The starting design was a 69-residue helical minibinder, modelled against a DUF4123 domain-containing protein from Pectobacteriaceae.

Target sequence: MSVSQPFLELLPEDDAVWQTRIAQGGCFVIAEASMNDAVPWLAERWGGSLEQTRLYWGEAGRVYASVSPYCIPLHAANWSQVKEHIVTQPGWGMGLQLEWFMQAYSPLDQLLEVTKHLRQWSLVTSPSGENAILRVGDWQVVNQLLSASSAQEACALYGPIARFCDISPDGAVHALNLTAREPHSIPDILPRQLSDEQWQAIMVPYGHHNLARY

Starting binder: MTFREALREFLKEEYGFTDDEAEEAIPEMDDFFKKLFGVSLTSKFFFFYDPRFQKKLLEPLVKEFLKRR

Structure prediction before any mutation:
């Protein structure tokens, strides 16, 4: 697999590397409750709160709890169970690891920052100004969006995140790294407006052709 | 298939709506969805469709519509 942008680097990672990242900290999975009824319960168990782990907020989160993505922290102690119970089928979600500067944050503050960031990206505006829901837990959507992004646009999506990880049910891990960035790039304006290139990349064809293509 | 088309077929298959009943209901379901997310289900730019979770996405709209009737 290759990437189309010079500021992105997609690297295969064996299990030992990924377990080392989990031990270093700041690792999460974004799991789709729509694909697995156990996700909300596991998110509460390992993330401490439905509301703090759920990416759909307020009444939308309550009505759509069964289809919301959930941000679940990874630990050495739960990784085998996450693999067994969450990483079970194509489309389950994806992994991520926060940047090194997040090491000063408590585990709870790390969770709150990553959910805040991903919630901000869950609603975007088209180039013509129409609102749309971005499926930030869908690897194909994120990968296609990034592949059509400028360096500045990619930096905005990464925010406090160092890498997005495709973790397939057969155990293969690929980390998509941002190789050129300004630290702590935090976008000011919400909802974020996508460029024509970004918008076209996620509209046609919405990533269905590339799902689980490793 | 558009999300609007998927909602119409869901209403017909799971709840026995006629085509006319579905077309009358969809604007109200769209209004509810807009209140939750600020996004129109009937927009040609709505691309939230994924057949793997279609039923779970559609049922809350139908449940809320039927509750308010």
């Amino acid at each position: 697999m290759s990437v189309s942008q010079p500021f992105l680097e997609l690297l295969p990672e064996d299990d030992a590397v990924w377990q080392t990242r989990i031990a270093q900290g700041g690792c999460f999975v974004i799991a789709e409750a729509s694909m697995n009824d156990a996700v909300p319960w596991l998110a509460e168990r390992w993330g401490g709160s439905l509301e703090q782990t759920r990416l759909y907020w307020g009444e939308a989160g309550r009505v759509y709890a069964s289809v919301s993505p959930y941000c679940i922290p990874l630990h050495a102690a739960n990784w085998s169970q996450v693999k067994e119970h969450i990483v079970t089928q194509p489309g389950w979600g994806m992994g991520l690891q926060l940047e090194w500067f997040m090491q000063a944050y408590s585990p709870l503050d790390q969770l709150l920052e990553v959910t805040k960031h991903l919630r901000q990206w869950s609603l975007v505006t088209s180039p013509s100004g129409e609102n749309a829901i971005l499926r930030v837990g869908d690897w194909q959507v994120v990968n296609q969006l990034l592949s059509a992004s400028s360096a500045q646009e990619a930096c905005a999506l990464y925010g406090p995140i160092a890498r997005f990880c495709d973790i397939s049910p057969d155990g293969a891990v690929h980390a998509l790294n941002l190789t050129a960035r300004e630290p702590h790039s935090i976008p000011d304006i919400l909802p974020r407006q996508l460029s024509d290139e970004q918008w076209q990349a996620i509209m046609v064809p919405y990533g269905h052709h590339n799902l689980a293509r490793y | 298939m558009t999300f609007r088309e998927a909602l119409r077929e869901f209403l017909k298959e799971e709840y026995g709506f006629t085509d006319d009943e579905a077309e009358e209901a969809i604007p109200e379901m769209d209004d509810f969805f807009k209140k939750l997310f600020g996004v129109s289900l009937t927009s040609k730019f709505f691309f939230f469709y994924d057949p793997r979770f279609q039923k779970k996405l559609l049922e809350p709209l139908v449940k809320e519509f039927l509750k308010r009737r």

The binder's Phe33, Leu36, Phe37, Leu57, Pro60 and Leu61 gathered around target Tyr64. Its Phe45 and Phe47 lay against target Trp199 and Met203, and its Lys56 formed a salt bridge with target Asp37. All structures and outcomes here were computed, and none has been tested experimentally. Each design made swaps in the incumbent, the best binder up to that point.

Val39→Gln + Tyr49→Trp gave a severely impaired binder in the prediction. Val39 had rested on target Asn131, Ala132 and Ile133, while Tyr49 only grazed the target. No reliable pose emerged, so the effects of added polarity and added bulk could not be separated.

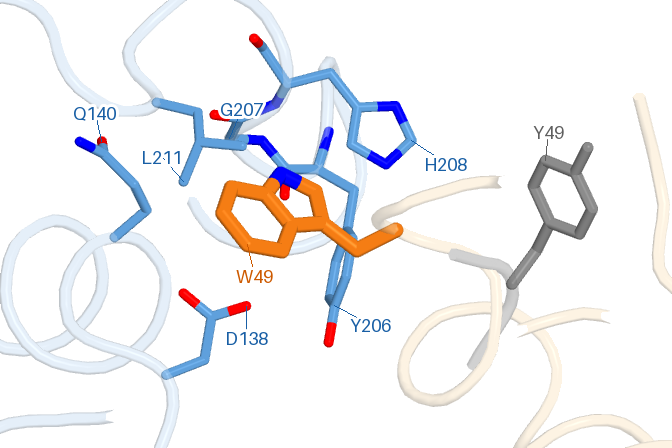
Tyr49→Trp laid onto the earlier pose near target Tyr206 and His208, with the old side chain gray, the new one orange and target residues blue. Only one of the repeated predictions is pictured each time, with dashes for its possible hydrogen bonds; the text follows the consensus of the predictions, so the two can differ.

Phe33→Tyr + Phe47→Trp was expected to lower affinity sharply. Phe33 had touched target Tyr64 and Ile133, and Phe47 the largely hydrophobic patch around target Trp199. The variant found no dependable placement, perhaps because one or both larger side chains did not fit.

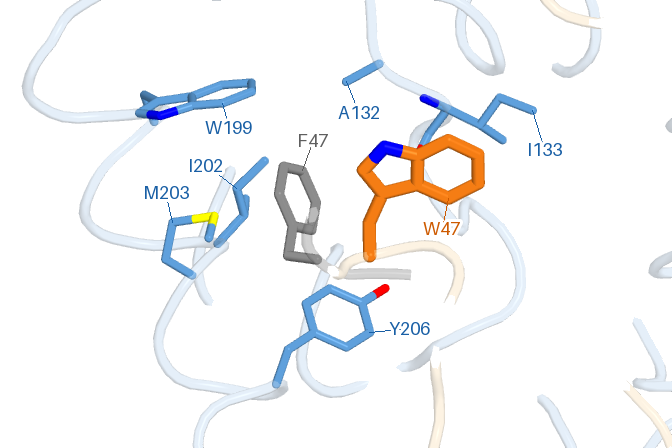
Phe47→Trp beside target Trp199, Ile202, Met203 and Tyr206.

With Phe47→Pro, predicted affinity came out behind the incumbent's. Proline reached only target Ile133, giving up Ala132, Trp199, Ile202, Met203 and Tyr206. Its small ring probably could not cover that patch, and it may also have strained the binder's third helix.

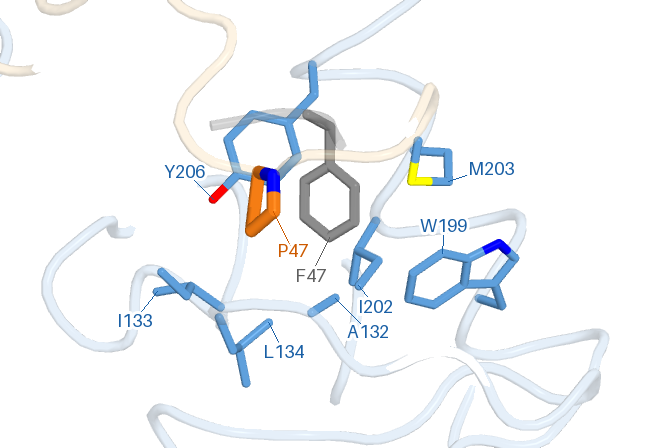
Phe47→Pro near target Ile133, Trp199 and Met203.

Modelling placed Phe48→Gly below the incumbent. The ring had leaned on target Ile133, whereas glycine made almost no contact and the binder shifted. Lost hydrophobic surface and a more flexible helix were both plausible causes.

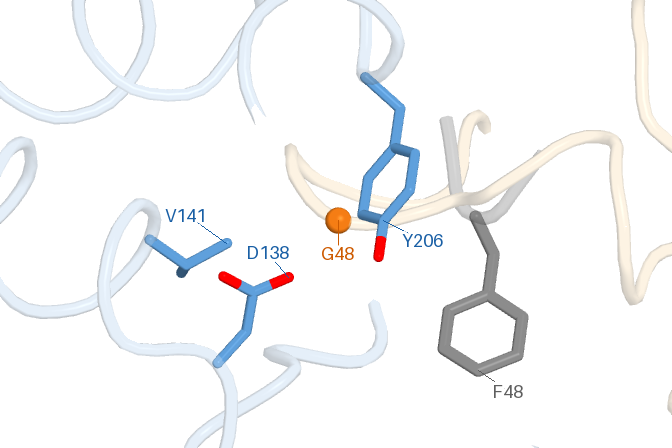
Phe48→Gly, with the old binder laid onto the new pose, near target Asp138, Val141 and Tyr206.

Phe37→Ser sent predicted binding far down. Phe37 had nestled among target Tyr56, Ala60, Tyr64 and Ile133. With a small polar serine there, no credible pose remained, suggesting that this ring was an anchor.

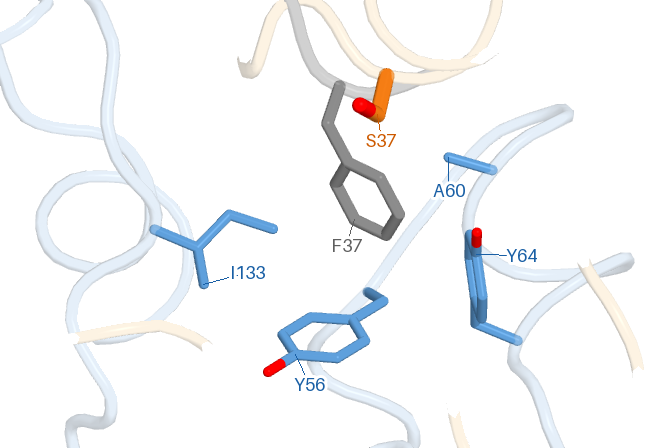
Phe37→Ser among target Tyr56, Ala60, Tyr64 and Ile133.

Computationally, the binder carrying Phe45→Met bound less well than the incumbent. Phe45 had covered target Glu130, Trp199 and Met203, but methionine met Ile133 instead, in an altered pose. Hydrophobicity alone was apparently insufficient without the flat, rigid ring.

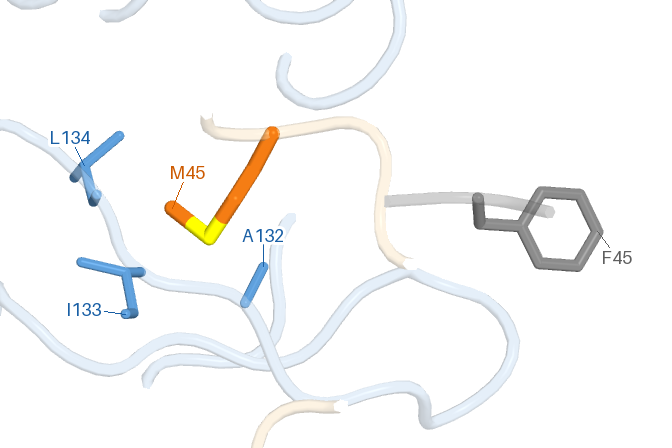
Phe45→Met, with the old binder laid onto the new pose, near target Ala132, Ile133 and Leu134.

For Phe53→Tyr + Lys56→Tyr, the predicted verdict was a weaker binder. As the pose moved, position 53 left target Ser34 for Arg135 and a hydrogen bond to the Gly91 backbone. Position 56 lost its salt bridge to target Asp37 and its hydrogen bonds to the Ala33 and Ser34 backbone. Those polar losses may have mattered, though neither swap was tried alone.

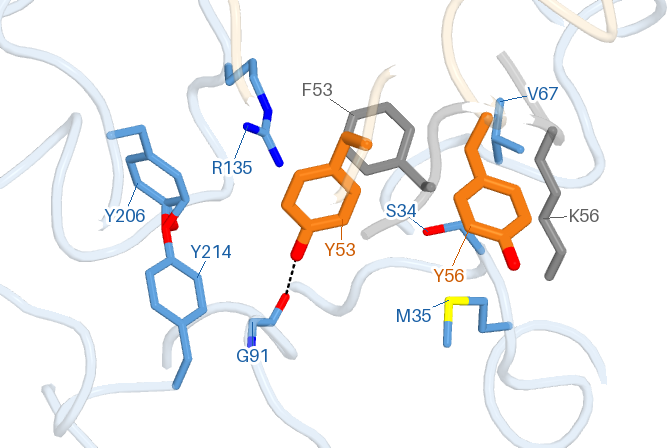
Phe53→Tyr + Lys56→Tyr near target Ser34, Met35, Gly91 and Arg135.

Phe3→Tyr + Pro60→Ala was expected to raise affinity, and this design became the incumbent. Tyr3 reached target Leu211, where Phe3 had made no lasting contact, and the new alanine kept proline's contact with target Tyr64. The binder resettled, with Phe48 now on target Met203, Phe47 on target His208, and Tyr49 hydrogen-bonded to the target's Ile133 backbone. Removing a proline may have steadied the fourth helix, but the gain belonged to the pair.

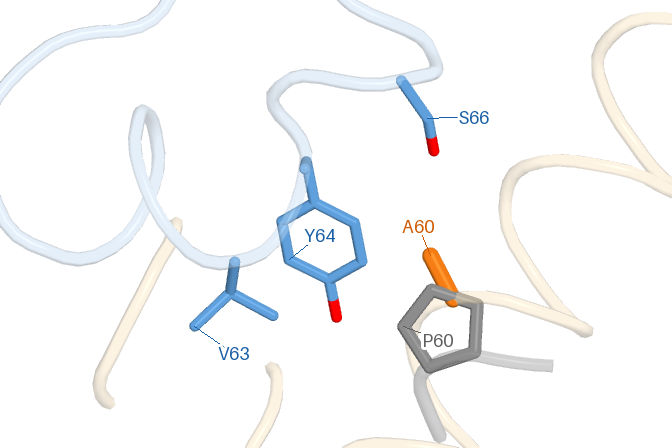
Pro60→Ala beside target Val63, Tyr64 and Ser66.

The computed affinity of Val39→Ile + Phe48→Gly fell short of the new incumbent's. Isoleucine added a contact with target Ile133, but glycine gave up target Met203, Gly207 and His208. Since Phe48→Gly had already hurt on its own, the missing ring was the likelier cause.

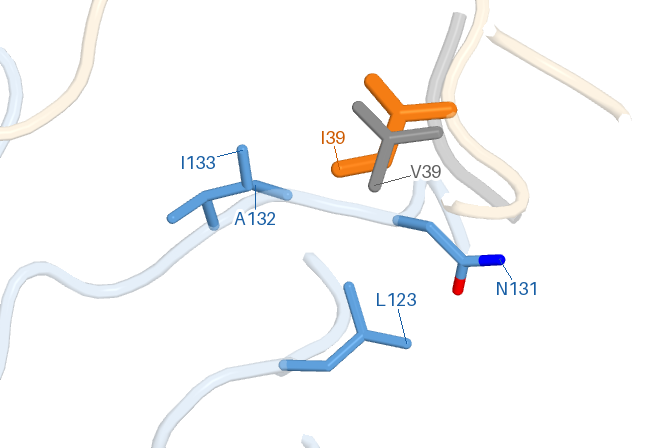
Val39→Ile near target Asn131, Ala132 and Ile133.

Tyr49→Pro ranked below the incumbent in the model. Tyrosine had lain against target Ile133 and Arg135 and hydrogen-bonded to the former's backbone. Proline touched only target Tyr206, and the pose changed. It offered neither an aromatic face nor a hydrogen-bond donor, which probably explained the loss.

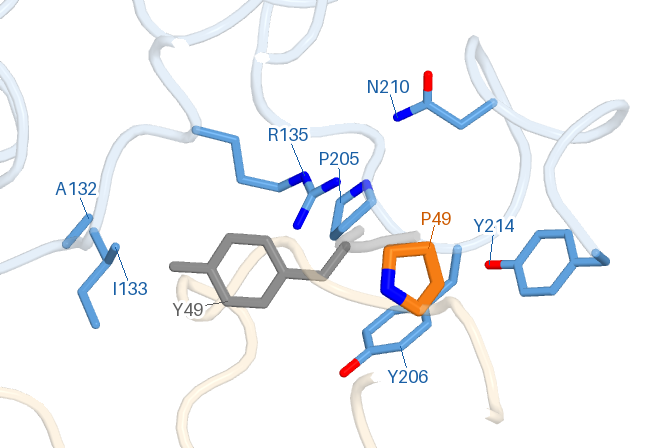
Tyr49→Pro near target Ile133, Arg135 and Tyr206.

With Ser43→Asp + Phe47→Ala, predicted binding went down. Aspartate lost serine's hydrogen bond to target Glu130, whose negative charge may have repelled it, and alanine lost the contact with target His208. The binder also shifted, and either swap could have been responsible.

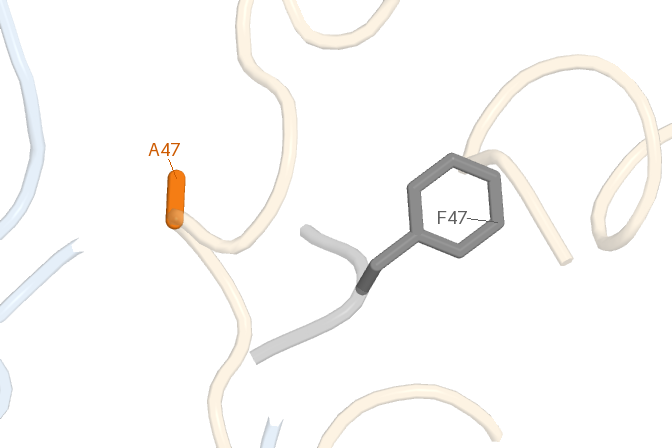
Phe47→Ala, with the old binder laid onto the new pose and no target residue close enough to draw.

In the calculations, Ser43→Gln bound unfavorably compared with the incumbent. Glutamine only brushed target Glu130, without serine's hydrogen bond, and binder Phe45 came away from target Ile202. The longer side chain may have suited this loop poorly.

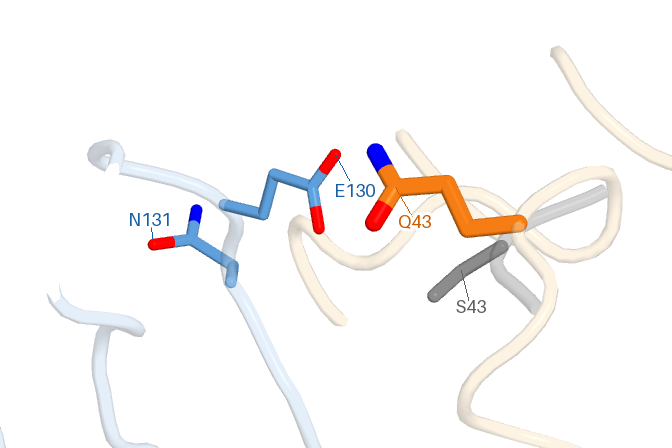
Ser43→Gln beside target Glu130 and Asn131.

Glu13→Lys + Phe48→Tyr yielded a poorer binder by prediction. Position 13 had no stable target contact before or after. Tyr48 kept target Met203 but traded Gly207 and His208 for Val141. The added hydroxyl may have displaced the ring, although the charge reversal could also have contributed.

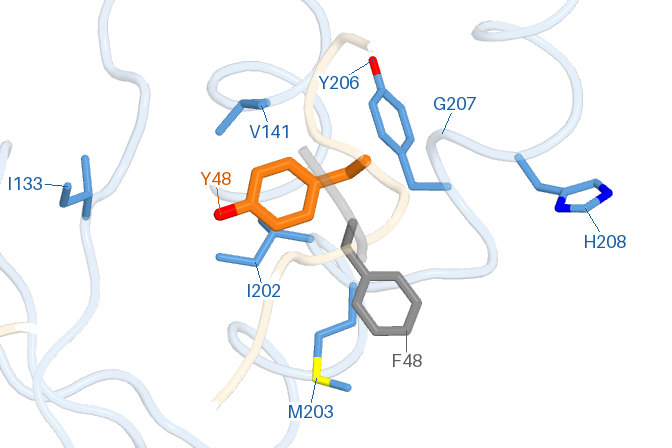
Phe48→Tyr near target Val141, Met203, Gly207 and His208.

Phe47→Ala alone was expected to lower affinity. The contact with target His208 vanished, the pose moved, and binder Phe48 left target Met203. This swap was thus enough for a loss without Ser43→Asp, and the ring probably helped seat its neighbors.

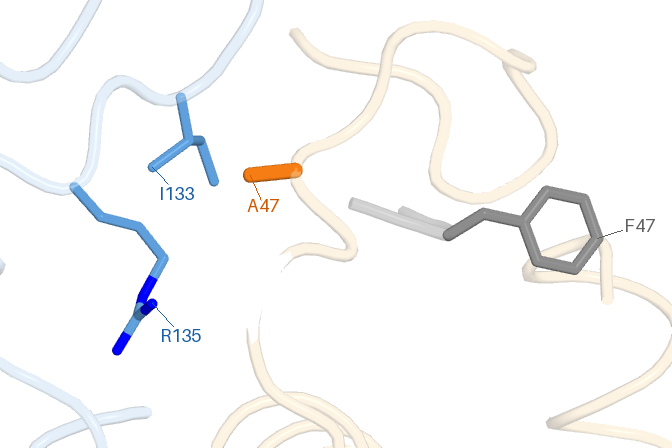
Phe47→Ala, with the old binder laid onto the new pose, near target Ile133 and Arg135.

For Leu57→Ala, modelled affinity came out far behind the incumbent's. Leucine had pressed against target Tyr64, whereas alanine met Val67 in a shifted pose, and binder Phe45 lost target Ile202 and Met203. The leucine's bulk seemed to brace the wider interface.

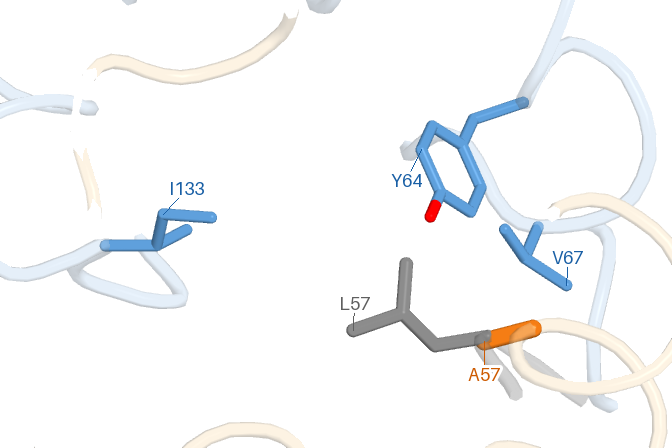
Leu57→Ala near target Tyr64, Val67 and Ile133.

Modelling put Asp50→His above the incumbent, which it replaced. Aspartate had sat close to the like-charged target Asp138. Histidine likely relieved that repulsion and still touched target Met35 and Tyr206, though it lost the hydrogen bond to the latter. Binder Glu13 gained a salt bridge to target Arg213. Binder Ser43 lost its hydrogen bond to target Glu130, so that bond was apparently dispensable.

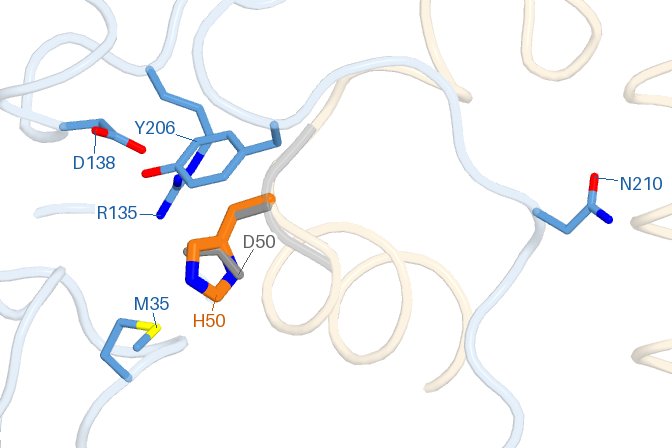
Asp50→His near target Met35, Asp138 and Tyr206.

The best design overall carried Phe3→Tyr + Asp50→His + Pro60→Ala. It was predicted to bind far better than the start, with a confidently modelled interface.

Final binder: MTYREALREFLKEEYGFTDDEAEEAIPEMDDFFKKLFGVSLTSKFFFFYHPRFQKKLLEALVKEFLKRR

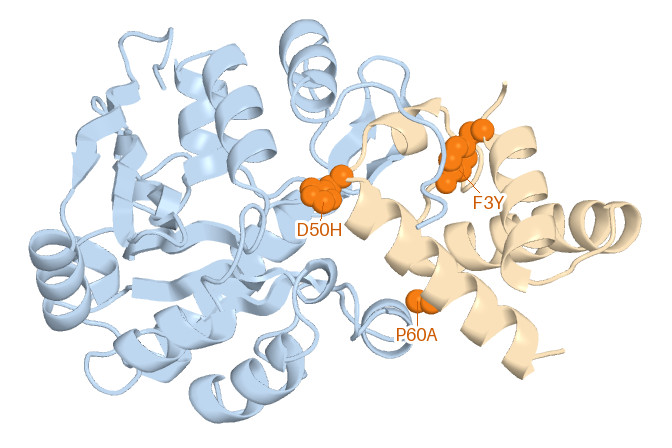
The final complex, with the target pale blue, the binder pale orange and the side chains that differ from the start as orange spheres.

The predictions favored large hydrophobic side chains at two sites. Binder Phe37 and Leu57 supported the cluster around target Tyr64, while binder Phe45, Phe47 and Phe48 covered the target's Trp199 to His208 stretch. Binder position 49 did best as tyrosine, against target Ile133 and Arg135, and position 43 as a small serine. Histidine was preferred to aspartate at binder position 50, near target Asp138. Tyr3 and Ala60 were favored as a pair, and keeping binder Lys56 opposite target Asp37 looked prudent, though it was never changed alone. The swaps to avoid were those that shrank the hydrophobic anchors, removed their rings or put proline at binder position 47 or 49.